# Reshaping a helical minibinder against single-stranded DNA-binding protein

A tryptophan, with its broad aromatic ring, lay on a β-strand at the chosen site of single-stranded DNA-binding protein. Glycines and charged side chains lay nearby, and a 75-residue minibinder faced them with two helices.

Target sequence: MADINTATFTGRLGSDIELKCTQSGASVCSFSIAVERRKGKDEETATVDWIDCVAWRSTAEYLSTYYGKGRKIGVSGRLQTRIWEDKNGQKRKSVELIVESVTPCDSKRSDAAEQNVANIDHSDFEEIPGEDDLPF

Starting binder: SRLRRELRRLEMQMDQLFMRIQRLRAELKALQAALEDEDDKEIQRRIRRVNREILRNFREFDRVEDRFERVARRQ

In silico complex, binder last:
């Protein structure tokens, strides 16, 4: 029985999007987005939260084709944790958003992207590959 | 043409801004790692400064991108 796991962010692309291919032939990309944190009374300076994202198959191909560094973007999906061991043998934990949908946030560029997003929406359901199929 | 040269110039500006953002992000990661070793007010202050610079550079990126789009529409 699955629990609820969903997250939605808007932000700016903080890394290049490089499309890669797994051993099983699935397209994948990873990137990060810079999310500005609202200032409150207790916060005197702006803060940026960096959210690591992974996209698969048609979503990855769409992102690599239509989104570039610095662009505004909306993403939603599910969070996934990954435990790994660094070169020093220390265990590390990464948290990544597995992107399930992309929403244009830049009105001047969103018209073109919206036309193409409609073509890669949920009409072609994709199964998310297992952890062992990740190229990173 | 003159418009094509302007578009290339603006694109180079965006690339330079983005490279600066990447360097700032690397500095931020190093400062955050240093903070894990010791909670230090000077490190916290530098983190806040780097965050402000990151946002400032994204803001300038937006301005240049808007200009790029306006010039591109004149083609």
């Amino acid at each position: 029985m699955a629990d609820i796991n969903t997250a939605t962010f808007t932000g700016r692309l903080g890394s290049d999007i490089e499309l890669k291919c797994t051993q099983s032939g699935a397209s994948v990309c990873s990137f990060s987005i810079a999310v500005e944190r609202r200032k409150g009374k207790d916060e005197e300076t702006a803060t940026v939260d960096w959210i690591d994202c992974v996209a698969w198959r048609s979503t990855a191909e769409y992102l690599s084709t239509y989104y570039g560094k610095g662009r505004k973007i909306g993403v939603s999906g599910r969070l996934q944790t990954r435990i790994w061991e660094d070169k020093n043998g220390q265990k590390r934990k990464s948290v990544e958003l597995i992107v399930e949908s992309v929403t244009p946030c830049d009105s001047k560029r969103s018209d073109a992207a919206e036309q193409n997003v409609a073509n890669i929406d949920h009409s072609d359901f994709e199964e998310i590959p297992g952890e062992d199929d990740l190229p990173f | 043409s003159r418009l094509r040269r302007e578009l290339r110039r603006l694109e180079m500006q965006m690339d330079q801004l983005f490279m600066r953002i990447q360097r700032l992000r690397a500095e931020l990661k190093a400062l955050q790692a240093a903070l894990e070793d010791e909670d230090d007010k000077e490190i916290q202050r530098r983190i806040r400064r780097v965050n402000r610079e990151i946002l400032r550079n994204f803001r300038e990126f937006d301005r240049v991108e808007d200009r790029f789009e306006r010039v591109a529409r004149r083609q």

All structures and binding changes described here came from a model's predictions, and none was measured. Each round made one or more replacements in the template, the best design so far, and was judged against it.

## Round 1: E11R

Binder Glu11, in the first helix, had no steady contact with the target. The predicted verdict on E11R was that it was inconsequential. Arginine found no partner either, and two new salt bridges elsewhere brought no net benefit.

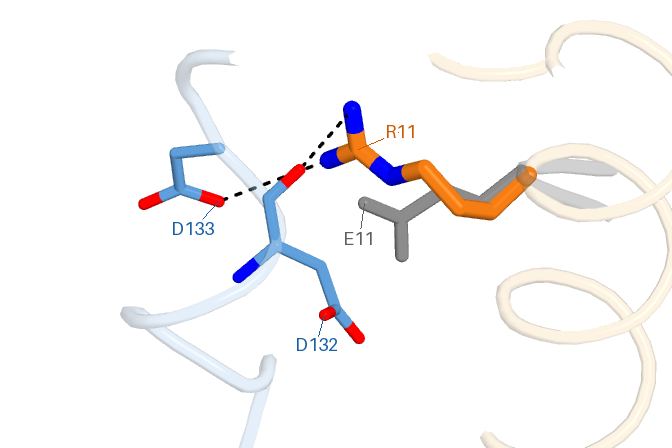
E11R with target Asp132 and Asp133, showing the old side chain in gray, the new one in orange and target residues in blue. Here and below, any dashes link polar atoms that lie close in one sampled model; only those that persist from model to model count as bonds in the text.

## Round 2: R25I

Binder Arg25, also in the first helix, hydrogen-bonded to target Ser32 and lay against target Trp50. Computationally, the binder carrying R25I bound unfavorably compared with the template. The model could not place it reliably. A short, branched, uncharged side chain was probably a poor substitute for a long cationic one beside the ring.

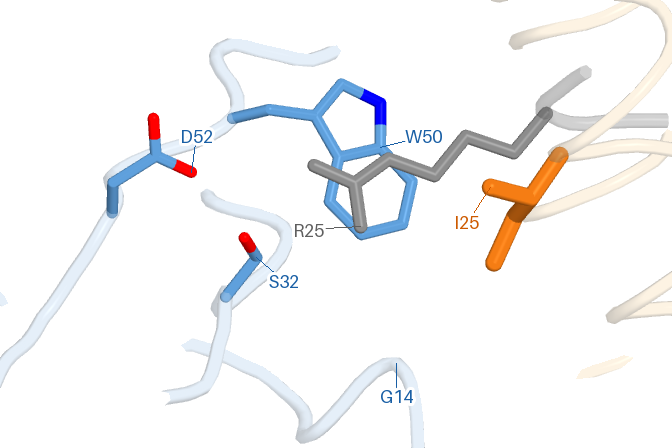
R25I with target Ser32, Trp50 and Asp52.

## Round 3: R52L

Binder Arg52, in the second helix, had no consistent partner. With R52L, predicted binding was unaffected. The binder shifted and leucine met target Glu44 and Ala46, but this small patch apparently offered little.

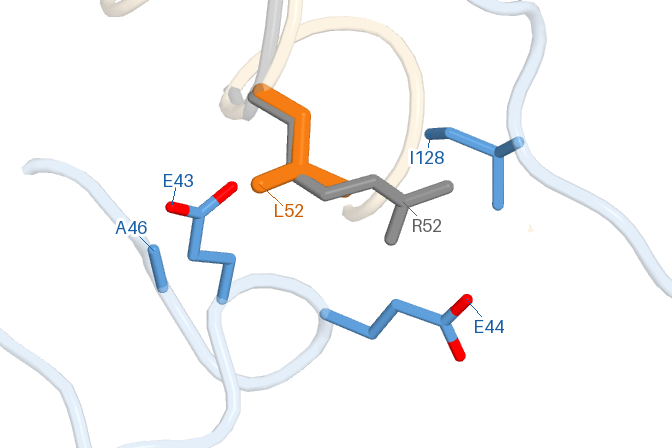
R52L with target Glu43, Glu44 and Ala46.

## Round 4: E69D

Binder Glu69, late in the second helix, rested on target Lys108, near the like charge of target Asp106. In the model, E69D amounted to a neutral change. The shorter aspartate reached neither residue, so lost packing may have offset reduced repulsion.

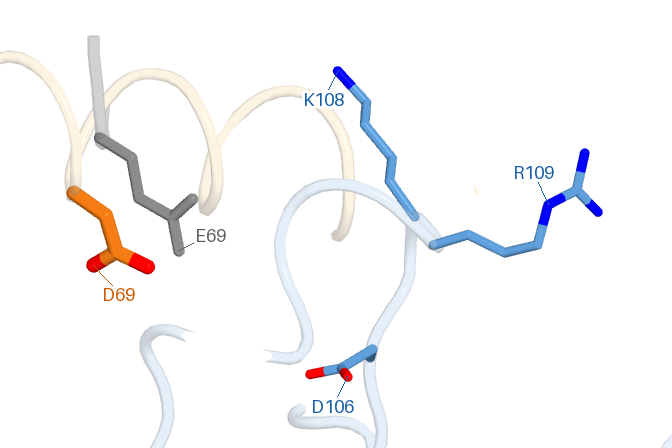
E69D with target Asp106, Lys108 and Arg109.

## Round 5: N51D

Binder Asn51, in the second helix, lay against target Thr47. The model judged N51D detrimental. In a shifted pose, aspartate kept that contact and added packing and a backbone hydrogen bond with target Val48. These contacts did not explain the loss, although stripping water from a charged group may have been costly.

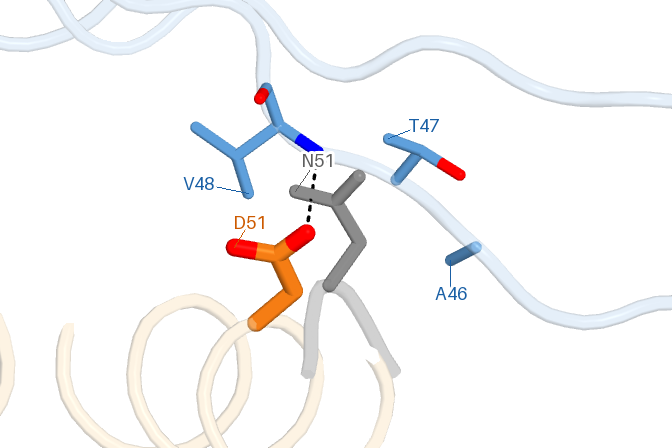
N51D with target Ala46, Thr47 and Val48.

## Round 6: R25L, E65D and E69V

This round replaced binder Arg25, at target Ser32 and Trp50, together with binder Glu65 and Glu69, both near target Asp106. The variant was computed to bind less favorably than the template.

The binder moved, and its Leu25 kept the tryptophan contact without the hydrogen bond. Binder Asp65 paired with target Arg109 but stayed near Asp106, while binder Val69 only grazed the target. Losing the charge at position 25 was a plausible cause, given round 2, but was not isolated.

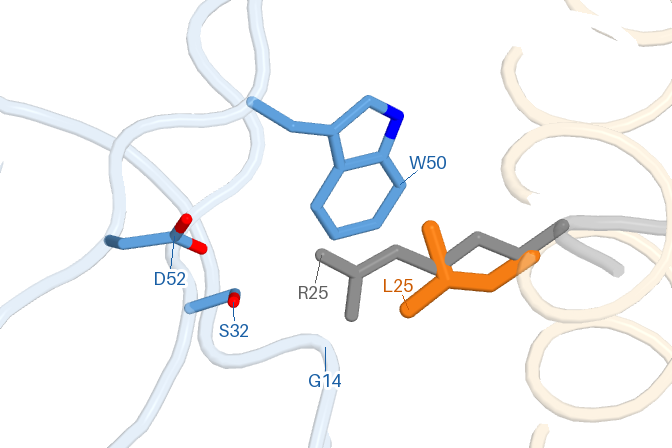
R25L with target Ser32, Trp50 and Asp52.

## Round 7: R25P

Binder Arg25, still touching target Ser32 and Trp50, was replaced by proline. Predicted binding suffered severely, and no reliable pose emerged. Proline lacks the backbone NH needed for helical hydrogen bonding, so it probably distorted the helix as well as removing the contacts.

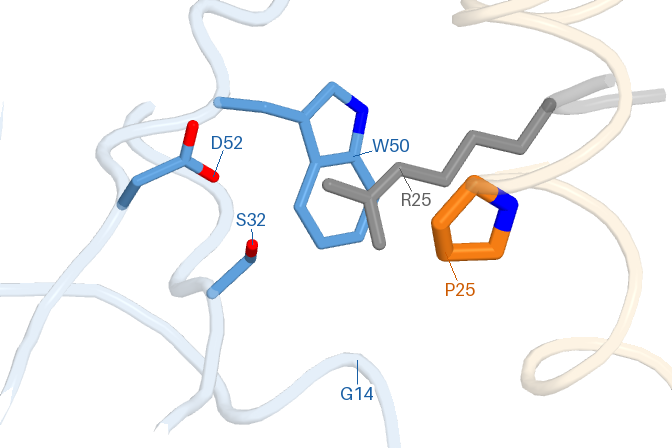
R25P with target Ser32, Trp50 and Asp52.

## Round 8: F18M, E69I and A72V

Binder Phe18, in the first helix, covered target Gly14, Ser15, Lys69 and Gly70. Binder Glu69 sat by target Asp106 and Lys108, and binder Ala72 had no steady contact. Together, the three replacements were a predicted improvement and became the template.

Binder Met18 kept the glycine and lysine contacts, Ile69 lay on target Lys108 without a repelling charge, and Val72 brushed target Ala112. As the pose shifted, binder Ile21 took over from Ile54 on target Trp50. Methionine's flexibility and the removal of an acid may both have helped, but their shares could not be separated.

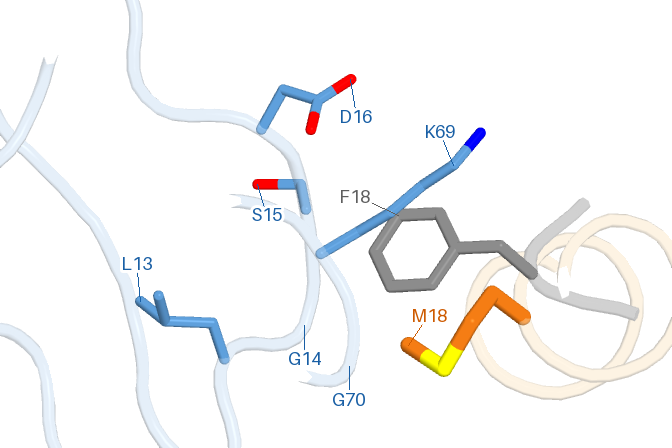
F18M with target Gly14, Ser15, Lys69 and Gly70.

## Round 9: E36Q

Binder Glu36, in the first helix, now formed a salt bridge with target Arg92. The computed effect of E36Q was negligible. Glutamine made no steady contact, suggesting that the bridge had contributed little.

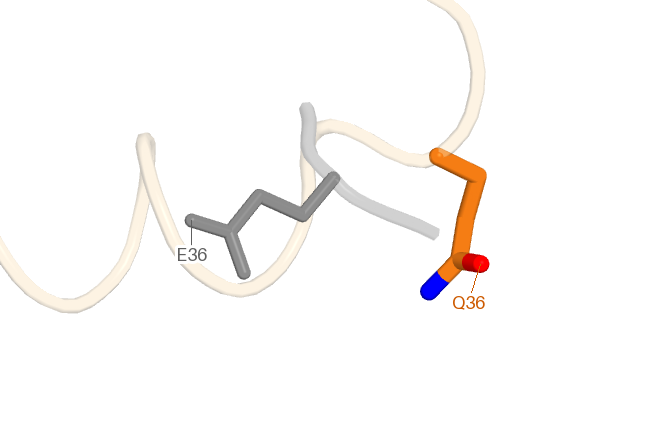
E36Q, with no target residue close enough to be drawn.

## Round 10: Q22S

Binder Gln22, in the first helix, hydrogen-bonded to the backbone of target Gly14. Computationally, the Q22S binder bound comparably to the template. The shorter serine lost the bond, which therefore seemed dispensable.

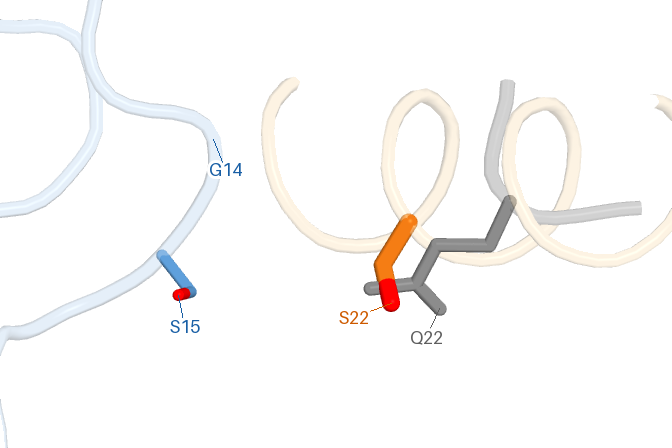
Q22S with target Gly14 and Ser15.

## Round 11: E36Y

Binder Glu36, the partner of target Arg92, was next replaced by tyrosine. Predicted binding stayed about the same. The ring found no partner, and some contacts with target Ala46 and Thr47 lapsed. As in round 9, the position appeared peripheral.

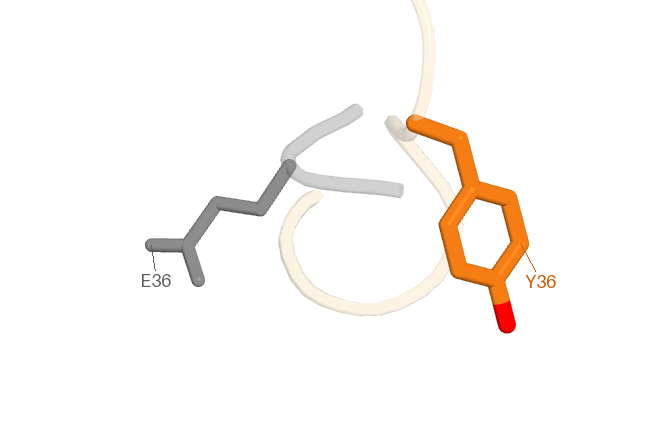
E36Y, with no target residue close enough to be drawn.

## Round 12: M18H

Binder Met18 lay across target Gly14, Lys69 and Gly70. M18H proved a large predicted setback. Histidine retained only the lysine contact, and the displaced binder lost several others, including Ile21 on target Trp50. Glycines leave a flat patch of exposed backbone, which a shorter, polar side chain probably covered poorly.

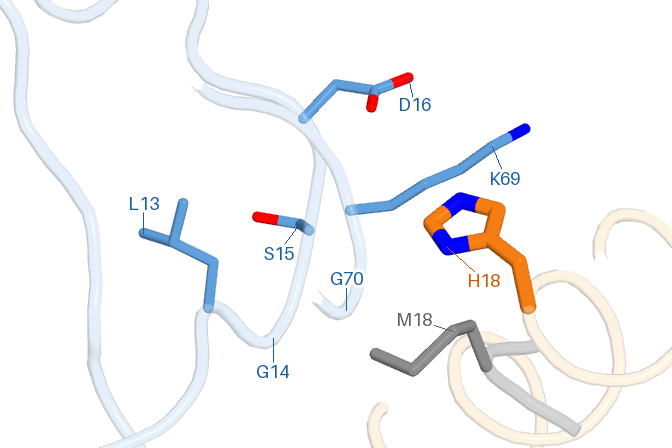
M18H with target Gly14, Lys69 and Gly70.

## Round 13: R25K

In this template, binder Arg25 touched target Ser32 and Trp50 and formed a salt bridge with target Asp52. The model found R25K beneficial, and it was carried forward.

In the shifted pose, lysine kept only the tryptophan contact, so the polar bonds were apparently not essential. Unlike isoleucine, leucine and proline, it preserved a long chain and a positive charge, both of which can suit an aromatic face. The contacts did not reveal why it surpassed arginine.

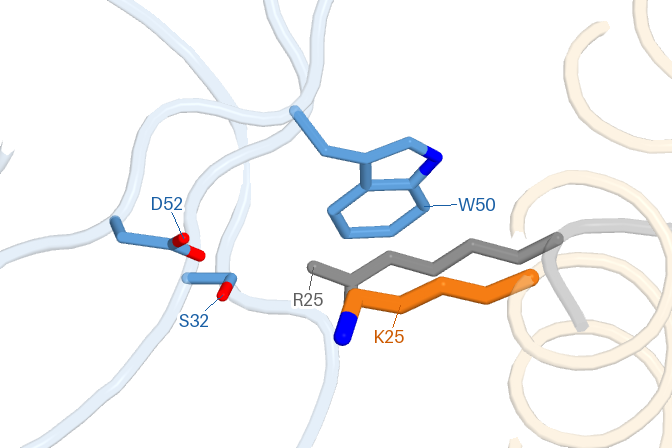
R25K with target Ser32, Trp50 and Asp52.

## Round 14: E65R

Binder Glu65, in the second helix, paired with target Arg109 but lay near target Asp106. The E65R variant was computed to bind much as the template did. The pose shifted, and arginine paired with Asp106 while approaching target Arg71. Reversing the charge seemed to exchange one repulsion for another.

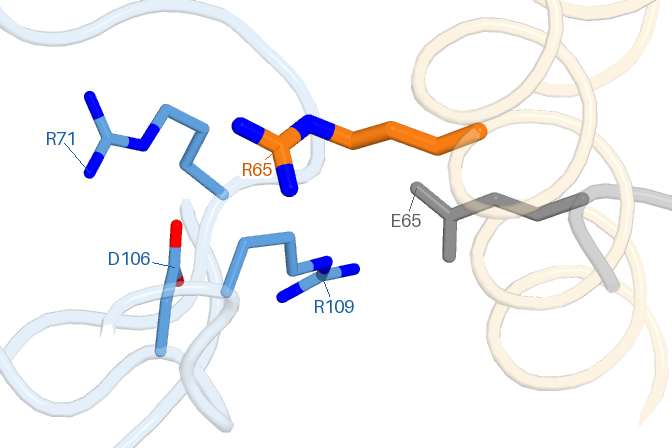
E65R with target Arg71, Asp106 and Arg109.

## Round 15: M18W, E36W and F58Y

Binder Met18 covered the glycine patch, and binder Glu36 now had no steady partner. Binder Phe58, in the second helix, lay against target Arg12, Ala34 and Trp50. With all three replaced, predicted binding fell sharply.

Binder Trp18 spread over target Leu13 to Asp16 as well as Lys69 and Gly70, while Trp36 remained free. Binder Tyr58 hydrogen-bonded to the backbone of target Leu13, but both it and Ile21 left target Trp50. Added bulk may have pushed the helices off their seat, although no single replacement could be blamed.

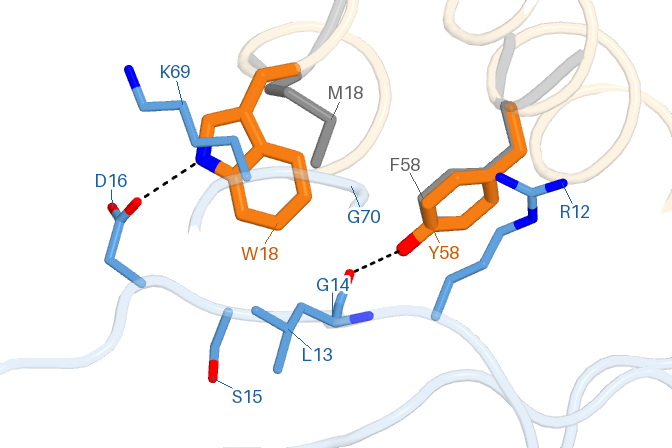
M18W and F58Y with target Arg12, Leu13, Gly14, Asp16, Lys69 and Gly70.

## Round 16: Q22L, E36Q and I69Y

Binder Gln22 bonded to target Gly14, binder Glu36 was free, and binder Ile69 rested on target Lys108 and Arg109. The combined replacements were a setback in the prediction.

Binder Leu22 scarcely reached the glycine, and Gln36 stayed free. In a shifted pose, Tyr69 hydrogen-bonded to target Arg109 and met Ala113, while binder Glu65 lost its packing on Arg109. Since E36Q alone had been neutral, the other two replacements were likelier causes.

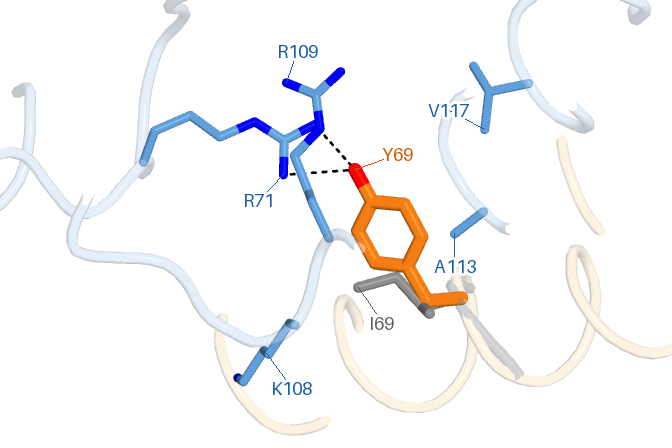
I69Y with target Lys108, Arg109 and Ala113.

## Round 17: E65Y

Binder Glu65 still sat between attraction to target Arg109 and repulsion from target Asp106. The computed verdict on E65Y was favorable, making it the template.

Tyrosine lay against target Arg71 and hydrogen-bonded to it, and the shifted pose brought binder Ile69 from target Lys108 to Ala113. A neutral ring could probably engage this mixed-charge patch without the repulsion that glutamate, aspartate and arginine each met.

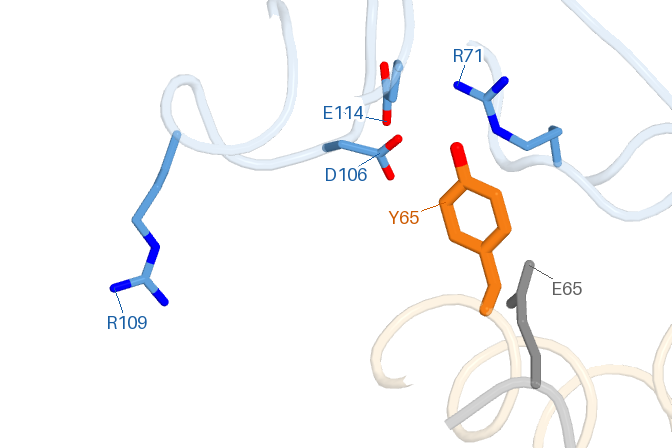
E65Y with target Arg71, Asp106 and Arg109.

## Round 18: L3M, E11Q and R56K

Binder Leu3 and Arg56 had no steady contacts, and binder Glu11 only grazed target His122. Computationally, the triple variant bound comparably to the template and was not kept. The pose shifted and binder Gln11 met target Asp121, but Met3 and Lys56 remained free, consistent with conservative changes at the margins.

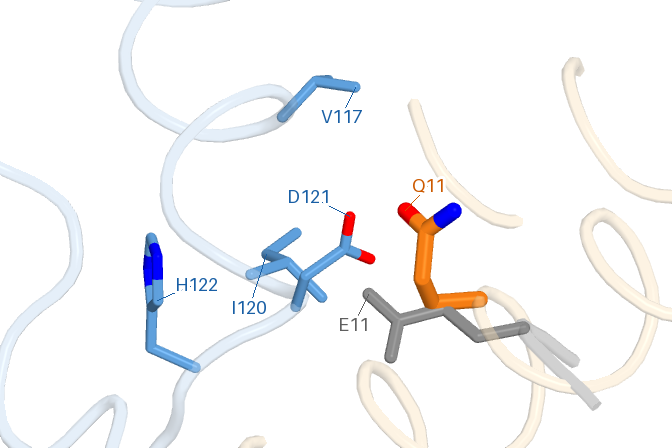
E11Q with target Asp121 and His122.

## The final design

The best design came from round 17 and carried F18M, R25K, E65Y, E69I and A72V. It was predicted to bind far better than the starting binder, with a confidently modelled interface.

Final binder: SRLRRELRRLEMQMDQLMMRIQRLKAELKALQAALEDEDDKEIQRRIRRVNREILRNFREFDRVYDRFIRVVRRQ

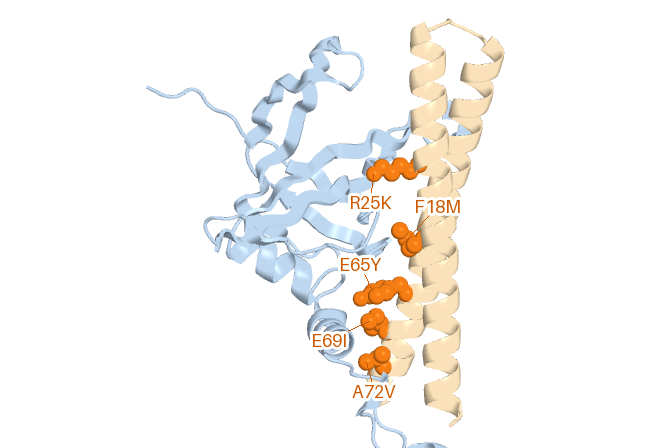
The final complex, with the target in pale blue, the binder in pale orange and side chains that differ from the start as orange spheres.

## What the target wants from a binder

The predictions favored a core in which binder Ile21, Lys25 and Phe58 gathered around target Trp50, while Met18 covered target Gly14 and Gly70. Position 25 did best with a long, cationic side chain, and position 18 with a nonpolar one of moderate size. Binder Asn51 was better left neutral, and position 65 favored tyrosine against target Arg71.

Further along, hydrophobic binder residues 68, 69 and 72 met target Ala113 and Val117. Binder Asp15 paired with target Lys69, and binder Asp62 with target Arg12 and Lys72. These contacts were part of the final model, but their individual worth was not established.

The predictions argued against isoleucine or proline at binder position 25, histidine at 18, aspartate at 51 and, less certainly, extra bulk in the core. Binder positions 11, 36 and 52 tolerated change without gain. Additional contacts alone were a poor guide, and the favored designs matched each side chain's size and charge to the surface beneath it.